# Design review: a minibinder against a streptococcal GNAT family N-acetyltransferase

Target, a GNAT family N-acetyltransferase from Streptococcus: MKIKTVNEQTLSIWASFASQVWRTNEQELIEKFRNNKFPYEFLYFSSSEEPVAWISLSLRHDYVEGCQNSPTAYLEGIFIIPDYRSQGIADKLLSFAISWAENRGISQLASDAEFDNQLSQSFHVKYGFREVSRIVHYVLDLK

Starting binder: QNHFSPQFQLVRAFLEQVVRGMKAKGSSPEEIRLEAKLVVMDANSDRDKNLVSDAEADELLRIAEALI

A model of the two together, with the target as the first chain:
């Protein structure tokens, strides 16, 4: 059993992995987890029982671009320690996410990547995600 | 006083489907209660949005318990 839910004993390593993807403060993530804001967080363990990867899933009940049914399963984040990349771990995490969604009667798994994140974009295409839209953000600064 | 949103109704429908599906598969009440909590926590998360309010989350948990 290589994929396990995050718990108090693994919370700090989860926050370390998630902060690298979401670029957010680790202590803030820990506090939010303890306040039940992250129910579907999973760690992948190596054969030596070390946590080496992470996947975050959610259910989105509102409209998701390119999706037809509510709710949509959503891939909120994925991270693999560099030394463990290219070893089939991403395939296993996505197979887990697909099964997780299918067990809940969900037919689509959606995700997003930032415009300047070529690695994430290539990852999504490689694993069969179809690009459906892009968003440009504008700001007018007021004095 | 409390107004339940269209979002609440969407989450409720899914939650009931999950609970009934788990009952049909023979899941224990404890397993069903845990999954119901996770579904509601997800809908009340503060990722990009709080889809349902705290009051709506409490009602969803009450509805789920009644079905278990």
């Amino acid at each position: 059993m290589k994929i396990k839910t995050v718990n108090e004993q693994t919370l700090s390593i989860w926050a370390s992995f998630a902060s690298q993807v979401w670029r957010t403060n680790e202590q803030e993530l820990i506090e939010k987890f303890r306040n039940n804001k992250f129910p579907y967080e999973f760690l992948y363990f190596s054969s030596s029982e070390e946590p080496v990867a992470w996947i975050s899933l959610s259910l989105r009940h509102d409209y998701v671009e390119g999706c037809q049914n509510s709710p949509t399963a959503y891939l909120e984040g994925i991270f693999i320690i560099p030394d463990y990349r290219s070893q089939g771990i991403a395939d296993k995490l996505l197979s887990f996410a697909i099964s997780w969604a299918e067990n809940r009667g969900i037919s689509q798994l959606a995700s997003d990547a930032e415009f300047d994140n070529q690695l994430s974009q290539s990852f999504h295409v490689k694993y069969g995600f179809r690009e459906v839209s892009r968003i440009v953000h504008y700001v007018l600064d007021l004095k | 006083q409390n107004h339940f949103s269209p979002q609440f109704q969407l989450v409720r429908a899914f939650l009931e489907q999950v609970v009934r599906g788990m009952k049909a598969k023979g899941s224990s009440p404890e397993e069903i209660r845990l999954e119901a909590k996770l579904v509601v926590m997800d809908a009340n998360s503060d990722r990009d949005k709080n889809l349902v309010s705290d009051a709506e989350a409490d009602e969803l948990l009450r509805i789920a318990e009644a079905l278990i």

All structures and outcomes here were computed, and none was confirmed by experiment.

## The binder's helices and the loop after helix 2

Trial 1 made the swaps M41Q/N44R in binder helix 2, where M41 lay against target N36 and P39, and N44 grazed target K37. Predicted binding was weaker than for the starting design. The variant could not be placed reliably, so no new contacts explained the result, though a polar glutamine may suit the proline ring less well than methionine.

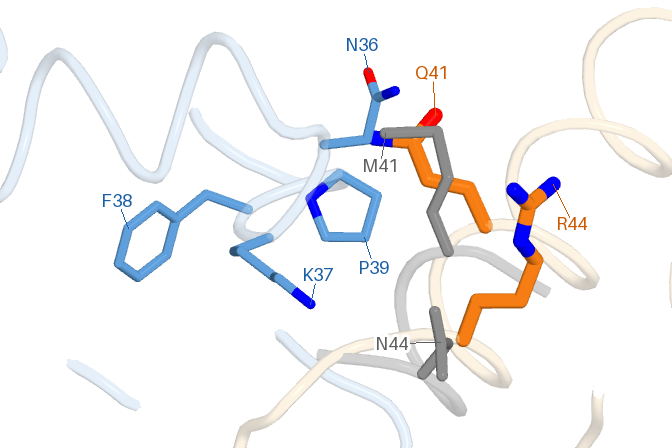
Binder M41Q/N44R beside target N36, K37, F38 and P39, with old side chains gray, new ones orange and target residues blue. Only one of the repeated predictions is pictured each time, with dashes for its possible hydrogen bonds; the description keeps to bonds found in a majority of the models.

Trial 2 tested E35N/L51K. Binder E35, in helix 2, hydrogen-bonded to target Y40 and formed a salt bridge with target R104, while loop residue L51 rested on target H61. The calculation disfavored the pair and gave no dependable binding mode. Asparagine cannot form that salt bridge, a plausible cost, although the lysine may have contributed.

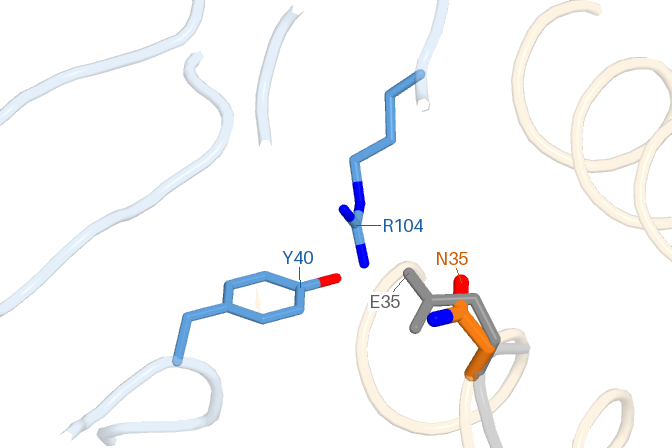
Binder E35N with target Y40 and R104.

Trial 3, F14Q/L51M, changed the same leucine along with binder F14, which reached from helix 1 to target L59, H61, P71 and I106. These swaps were predicted to weaken binding, and the binder's position became uncertain. That largely nonpolar patch probably suits an aromatic ring better than an amide.

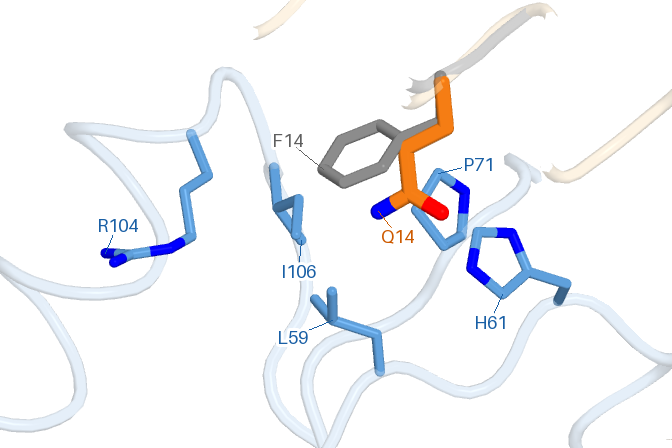
Binder F14Q, overlaid on the earlier pose, among target L59, H61, P71 and I106.

In trial 4, E35W/S45Y replaced the glutamate facing target Y40 and R104 and a loop serine touching target K37. Predicted binding was weaker, with no trustworthy complex to inspect. Either the lost charge or the bulk of the two rings could have been responsible.

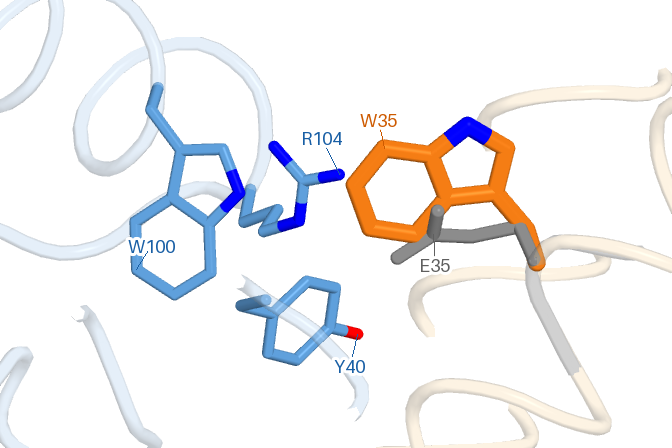
Binder E35W, overlaid on the earlier pose, near target Y40, W100 and R104.

Trial 5 made D46P/D48S in the binder loop, where D46 touched target K37 and D48 formed a salt bridge with target R60. Predicted binding was essentially unchanged, and the swaps were not kept. P46 still met K37, whereas S48 had no lasting partner, suggesting that the bridge to R60 mattered little in this design.

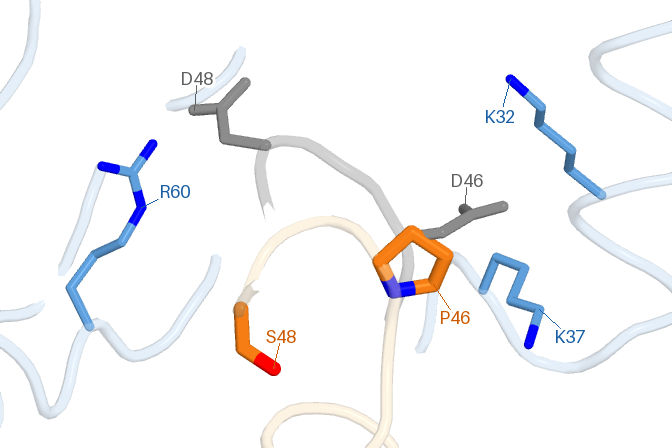
Binder D46P/D48S with target K32, K37 and R60.

Trial 6, V11L/E35M, enlarged a helix 1 valine lying against target H61 and replaced the acid paired with target Y40 and R104. The calculation disfavored it and left the pose unresolved. Methionine has roughly the reach of glutamate but lacks its carboxylate, which may be what this site needed.

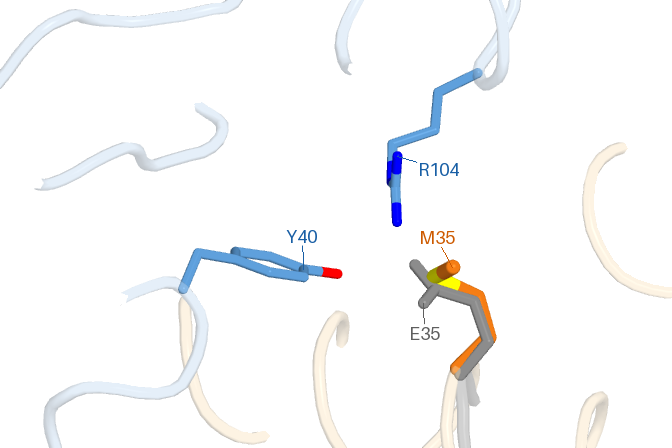
Binder E35M, overlaid on the earlier pose, with target Y40 and R104.

Trial 7 introduced M41G/R47K. Binder M41 covered target N36 and P39, and loop residue R47 lay on target F38 while forming salt bridges with target E41 and E76. Predicted binding was weaker, so the starting design remained the current lead. No reliable pose emerged. Glycine removes a side chain and tends to destabilize helices, while lysine spans two acids less readily than arginine; either might have hurt.

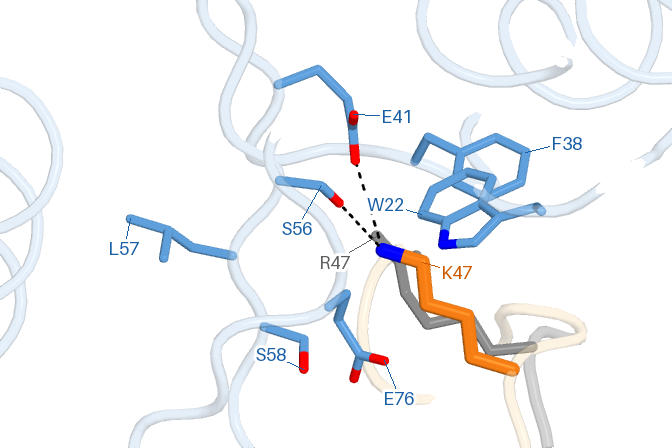
Binder R47K near target W22, F38, E41 and E76.

## The loop and helices around target L59, H61 and D62

Trial 8 combined N44R/L51P, at the binder asparagine that brushed target K37 and the leucine on target H61. Predicted binding was much stronger, and this became the current lead. R44 still only grazed K37, and P51 held no consistent contact. Nearby, however, binder D48 settled against target R60 and H61 and hydrogen-bonded to the H61 backbone, while binder S45 left K37 and binder R47 lost its bridge to target E41. Proline may have reshaped the loop by restricting its backbone, but neither swap was tested alone.

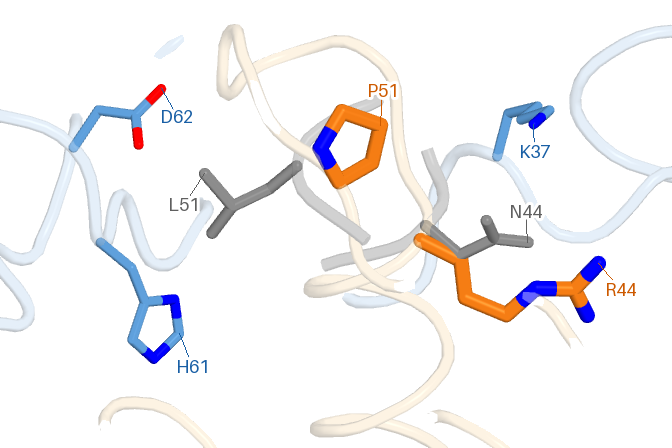
Binder N44R/L51P with target K37, H61 and D62.

Trial 9 applied V11T/K49R to the new lead. Binder V11 touched target H61, and the backbone of loop residue K49 hydrogen-bonded to target D62. The calculation strongly disfavored the pair. T11 nearly lost H61, and binder N50 lost its backbone hydrogen bond to D62, although R49 kept its own and added packing and a salt bridge there. The losses apparently outweighed the new charge pair.

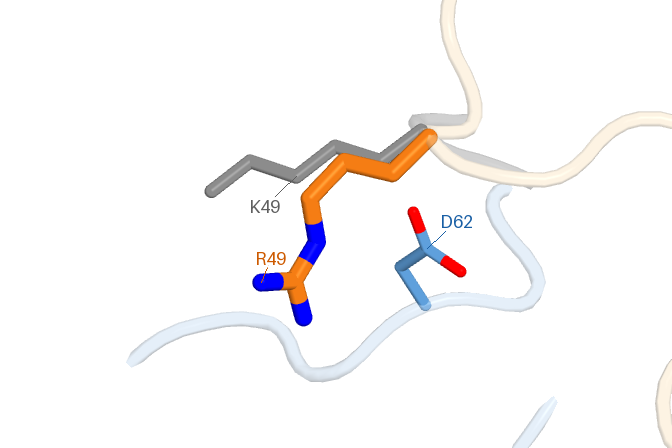
Binder K49R beside target D62.

Trial 10 tested G21R/D42S. Binder G21, in helix 1, had no regular partner; D42, in helix 2, sat against target P39, Y40, S58 and L59 and hydrogen-bonded to the L59 backbone. The swaps were predicted to strengthen binding and were carried forward. R21 hydrogen-bonded to the backbone of target E102 and N103 and lay against G105, while S42 touched only L59. Binder Q7 gained target H61, and binder R44 and D46 engaged target K37, though some other loop contacts lapsed. Arginine may suit the exposed carbonyls at the end of the target helix, and serine may avoid the cost of burying a charge.

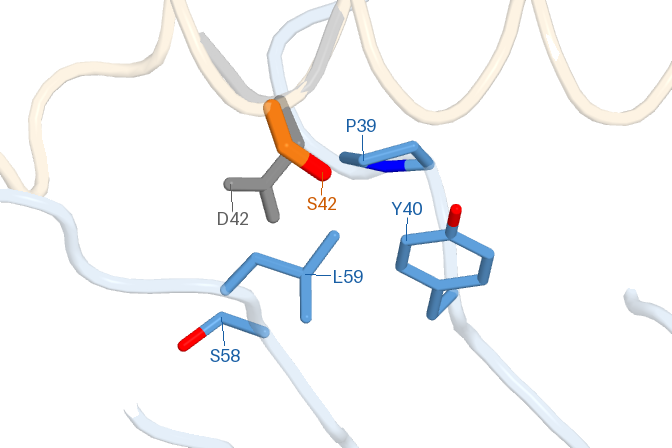
Binder D42S with target P39, Y40, S58 and L59.

## The target's helix end at N103 and R104, and its charged residues

Trial 11 made F14A/K25E in binder helix 1, where F14 nestled among target L59, P71 and I106 and K25 hydrogen-bonded to target N103. Predicted binding was far weaker than for the current lead, and the binder could not be docked with confidence. Removing the ring probably left the nonpolar patch uncovered, in line with trial 3, though the charge reversal may also have counted.

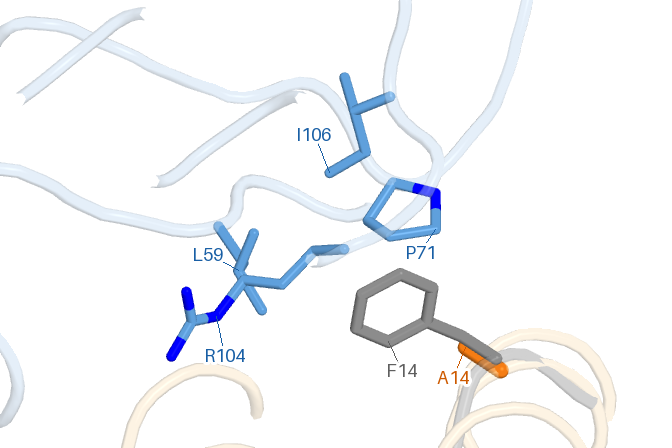
Binder F14A among target L59, P71, R104 and I106.

Trial 12, D46T/R47E, altered the binder loop. D46 formed salt bridges with target K32 and K37, and R47 paired with target E76 while lying against the similarly charged target R60. These swaps were predicted to weaken binding greatly. Neither new residue kept a stable contact, and binder R44 lost its backbone hydrogen bond to K37. The loop seemed to depend on matched charges, and E76 may have repelled the new glutamate.

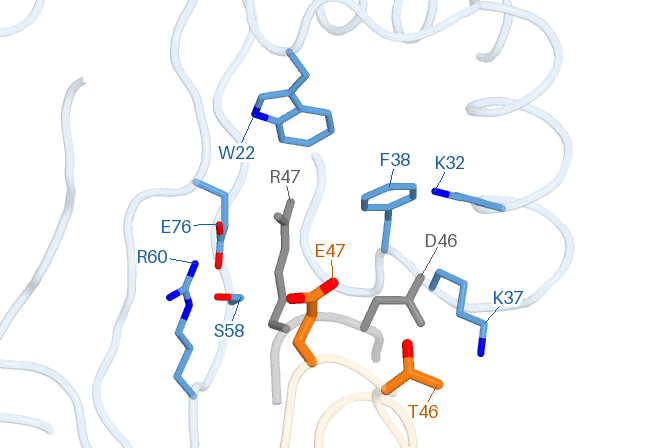
Binder D46T/R47E near target K32, K37, R60 and E76.

In trial 13, V11I/R21E changed the valine on target H61 and the arginine reaching target E102, N103 and G105. The calculation showed no clear preference, and the current lead stayed. I11 preserved the H61 contact, but E21 merely skimmed N103. Either the arginine's hydrogen bonds were worth little or isoleucine offset their loss, so the gain in trial 10 could not be assigned to R21.

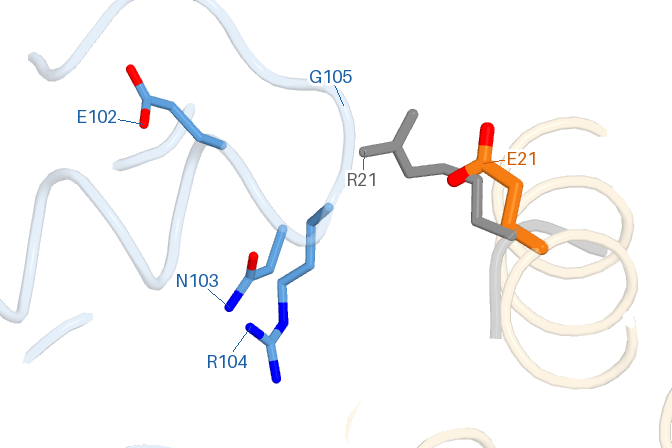
Binder R21E beside target E102, N103, R104 and G105.

Trial 14 placed E35K/V39A in binder helix 2. E35 engaged target Y40 and R104, and the V39 backbone hydrogen-bonded to Y40. Predicted binding was much weaker, with no credible arrangement of the complex. A lysine facing R104 would likely turn attraction into repulsion, although the alanine's share was unknown.

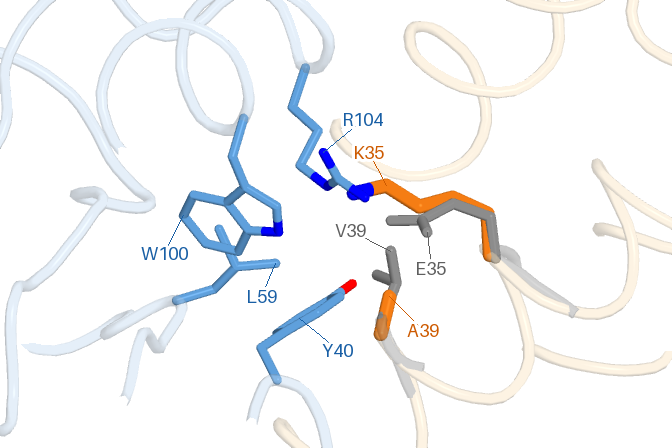
Binder E35K/V39A, overlaid on the earlier pose, with target Y40, L59, W100 and R104.

Trial 15, E35D/K49E, shortened the acid facing target Y40 and R104 and reversed the charge of the loop residue bonded through its backbone to target D62. The pair was disfavored by the calculation. D35 kept the R104 salt bridge but lost Y40, and E49 kept the backbone bond but brought a negative charge close to D62. Shorter reach and repulsion were both plausible causes.

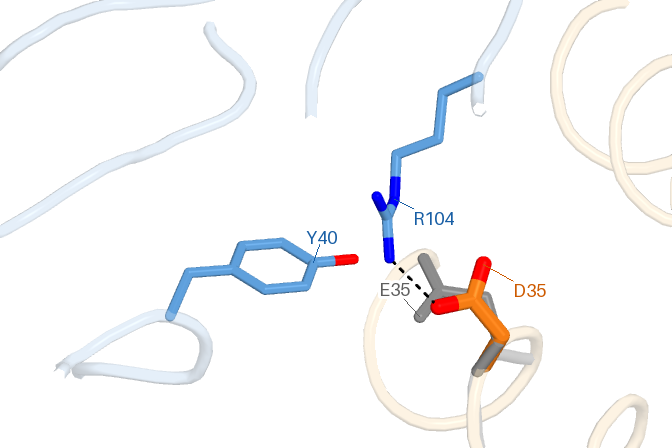
Binder E35D with target Y40 and R104.

## The target's loops at S70 and P39

Trial 16 made Q7D/L10N in binder helix 1, where Q7 lay against target H61 and L10 made only glancing contact with target S70. Predicted binding was stronger, and the variant became the current lead. N10 hydrogen-bonded to both the side chain and backbone of S70, while D7 had no persistent partner. Target H61 exchanged binder V11 for A43 and D46, and target K37 exchanged its bonds with binder R44 and D46 for one with S45. An amide probably suits the polar S70 site better than leucine, though D7 or the rearrangement may have contributed.

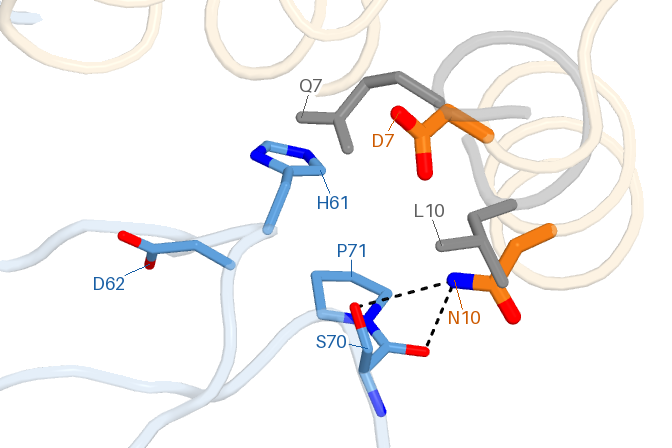
Binder Q7D/L10N with target H61, D62, S70 and P71.

Trial 17 tested L38A/K49A. Binder L38, in helix 2, covered target P39 and Y40, and K49 by then formed a salt bridge with target D62. The calculation heavily disfavored the swaps, and they were dropped. A38 reached only Y40, and A49 lost D62. The loop also shifted: binder D46 traded its hydrogen bonds with target H61 for a salt bridge to target K37, and binder D48 approached the like-charged D62. Reduced nonpolar coverage and a lost loop anchor could each explain the result.

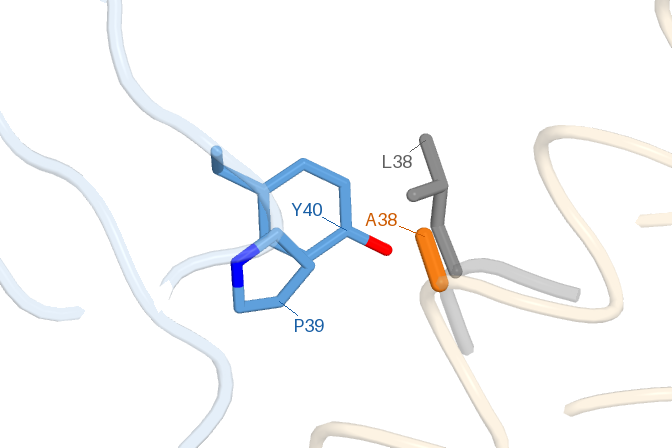
Binder L38A beside target P39 and Y40.

## The interface as a whole

The best design came from trial 16 and carried Q7D/L10N/G21R/D42S/N44R/L51P. Its predicted binding was much stronger than that of the starting design, and its interface was modelled with confidence.

Final binder: QNHFSPDFQNVRAFLEQVVRRMKAKGSSPEEIRLEAKLVVMSARSDRDKNPVSDAEADELLRIAEALI

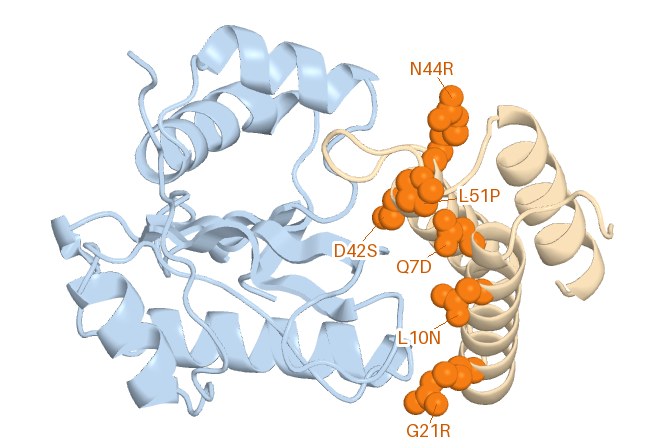
The final complex, with the target pale blue, the binder pale orange and side chains that differ from the start as orange spheres.

Because every trial changed two residues, preferences at single positions remain inferences. On the binder's helices, the predictions favored an aromatic F14 against target L59, P71 and I106, and sizeable nonpolar side chains at 38 and 41 over target P39. At 35 they favored glutamate, which had both the charge for target R104 and the reach for target Y40. Gains came with an amide at 10 beside target S70 and a small serine at 42 beside target L59, whereas arginine at 21 appeared replaceable.

In and beside the binder loop, the predictions favored P51 together with R44, and retaining R47 and K49, both of which ended up paired with target D62. Binder D46 hydrogen-bonded to target H61 in the final model, although proline had been tolerated there early on. The calculation argued against variants that shrank F14, L38 or M41, made F14, M41 or V11 polar, replaced E35, or put an acid at 47 or 49. Even exchanges between lysine and arginine at those two loop positions appeared only in disfavored pairs.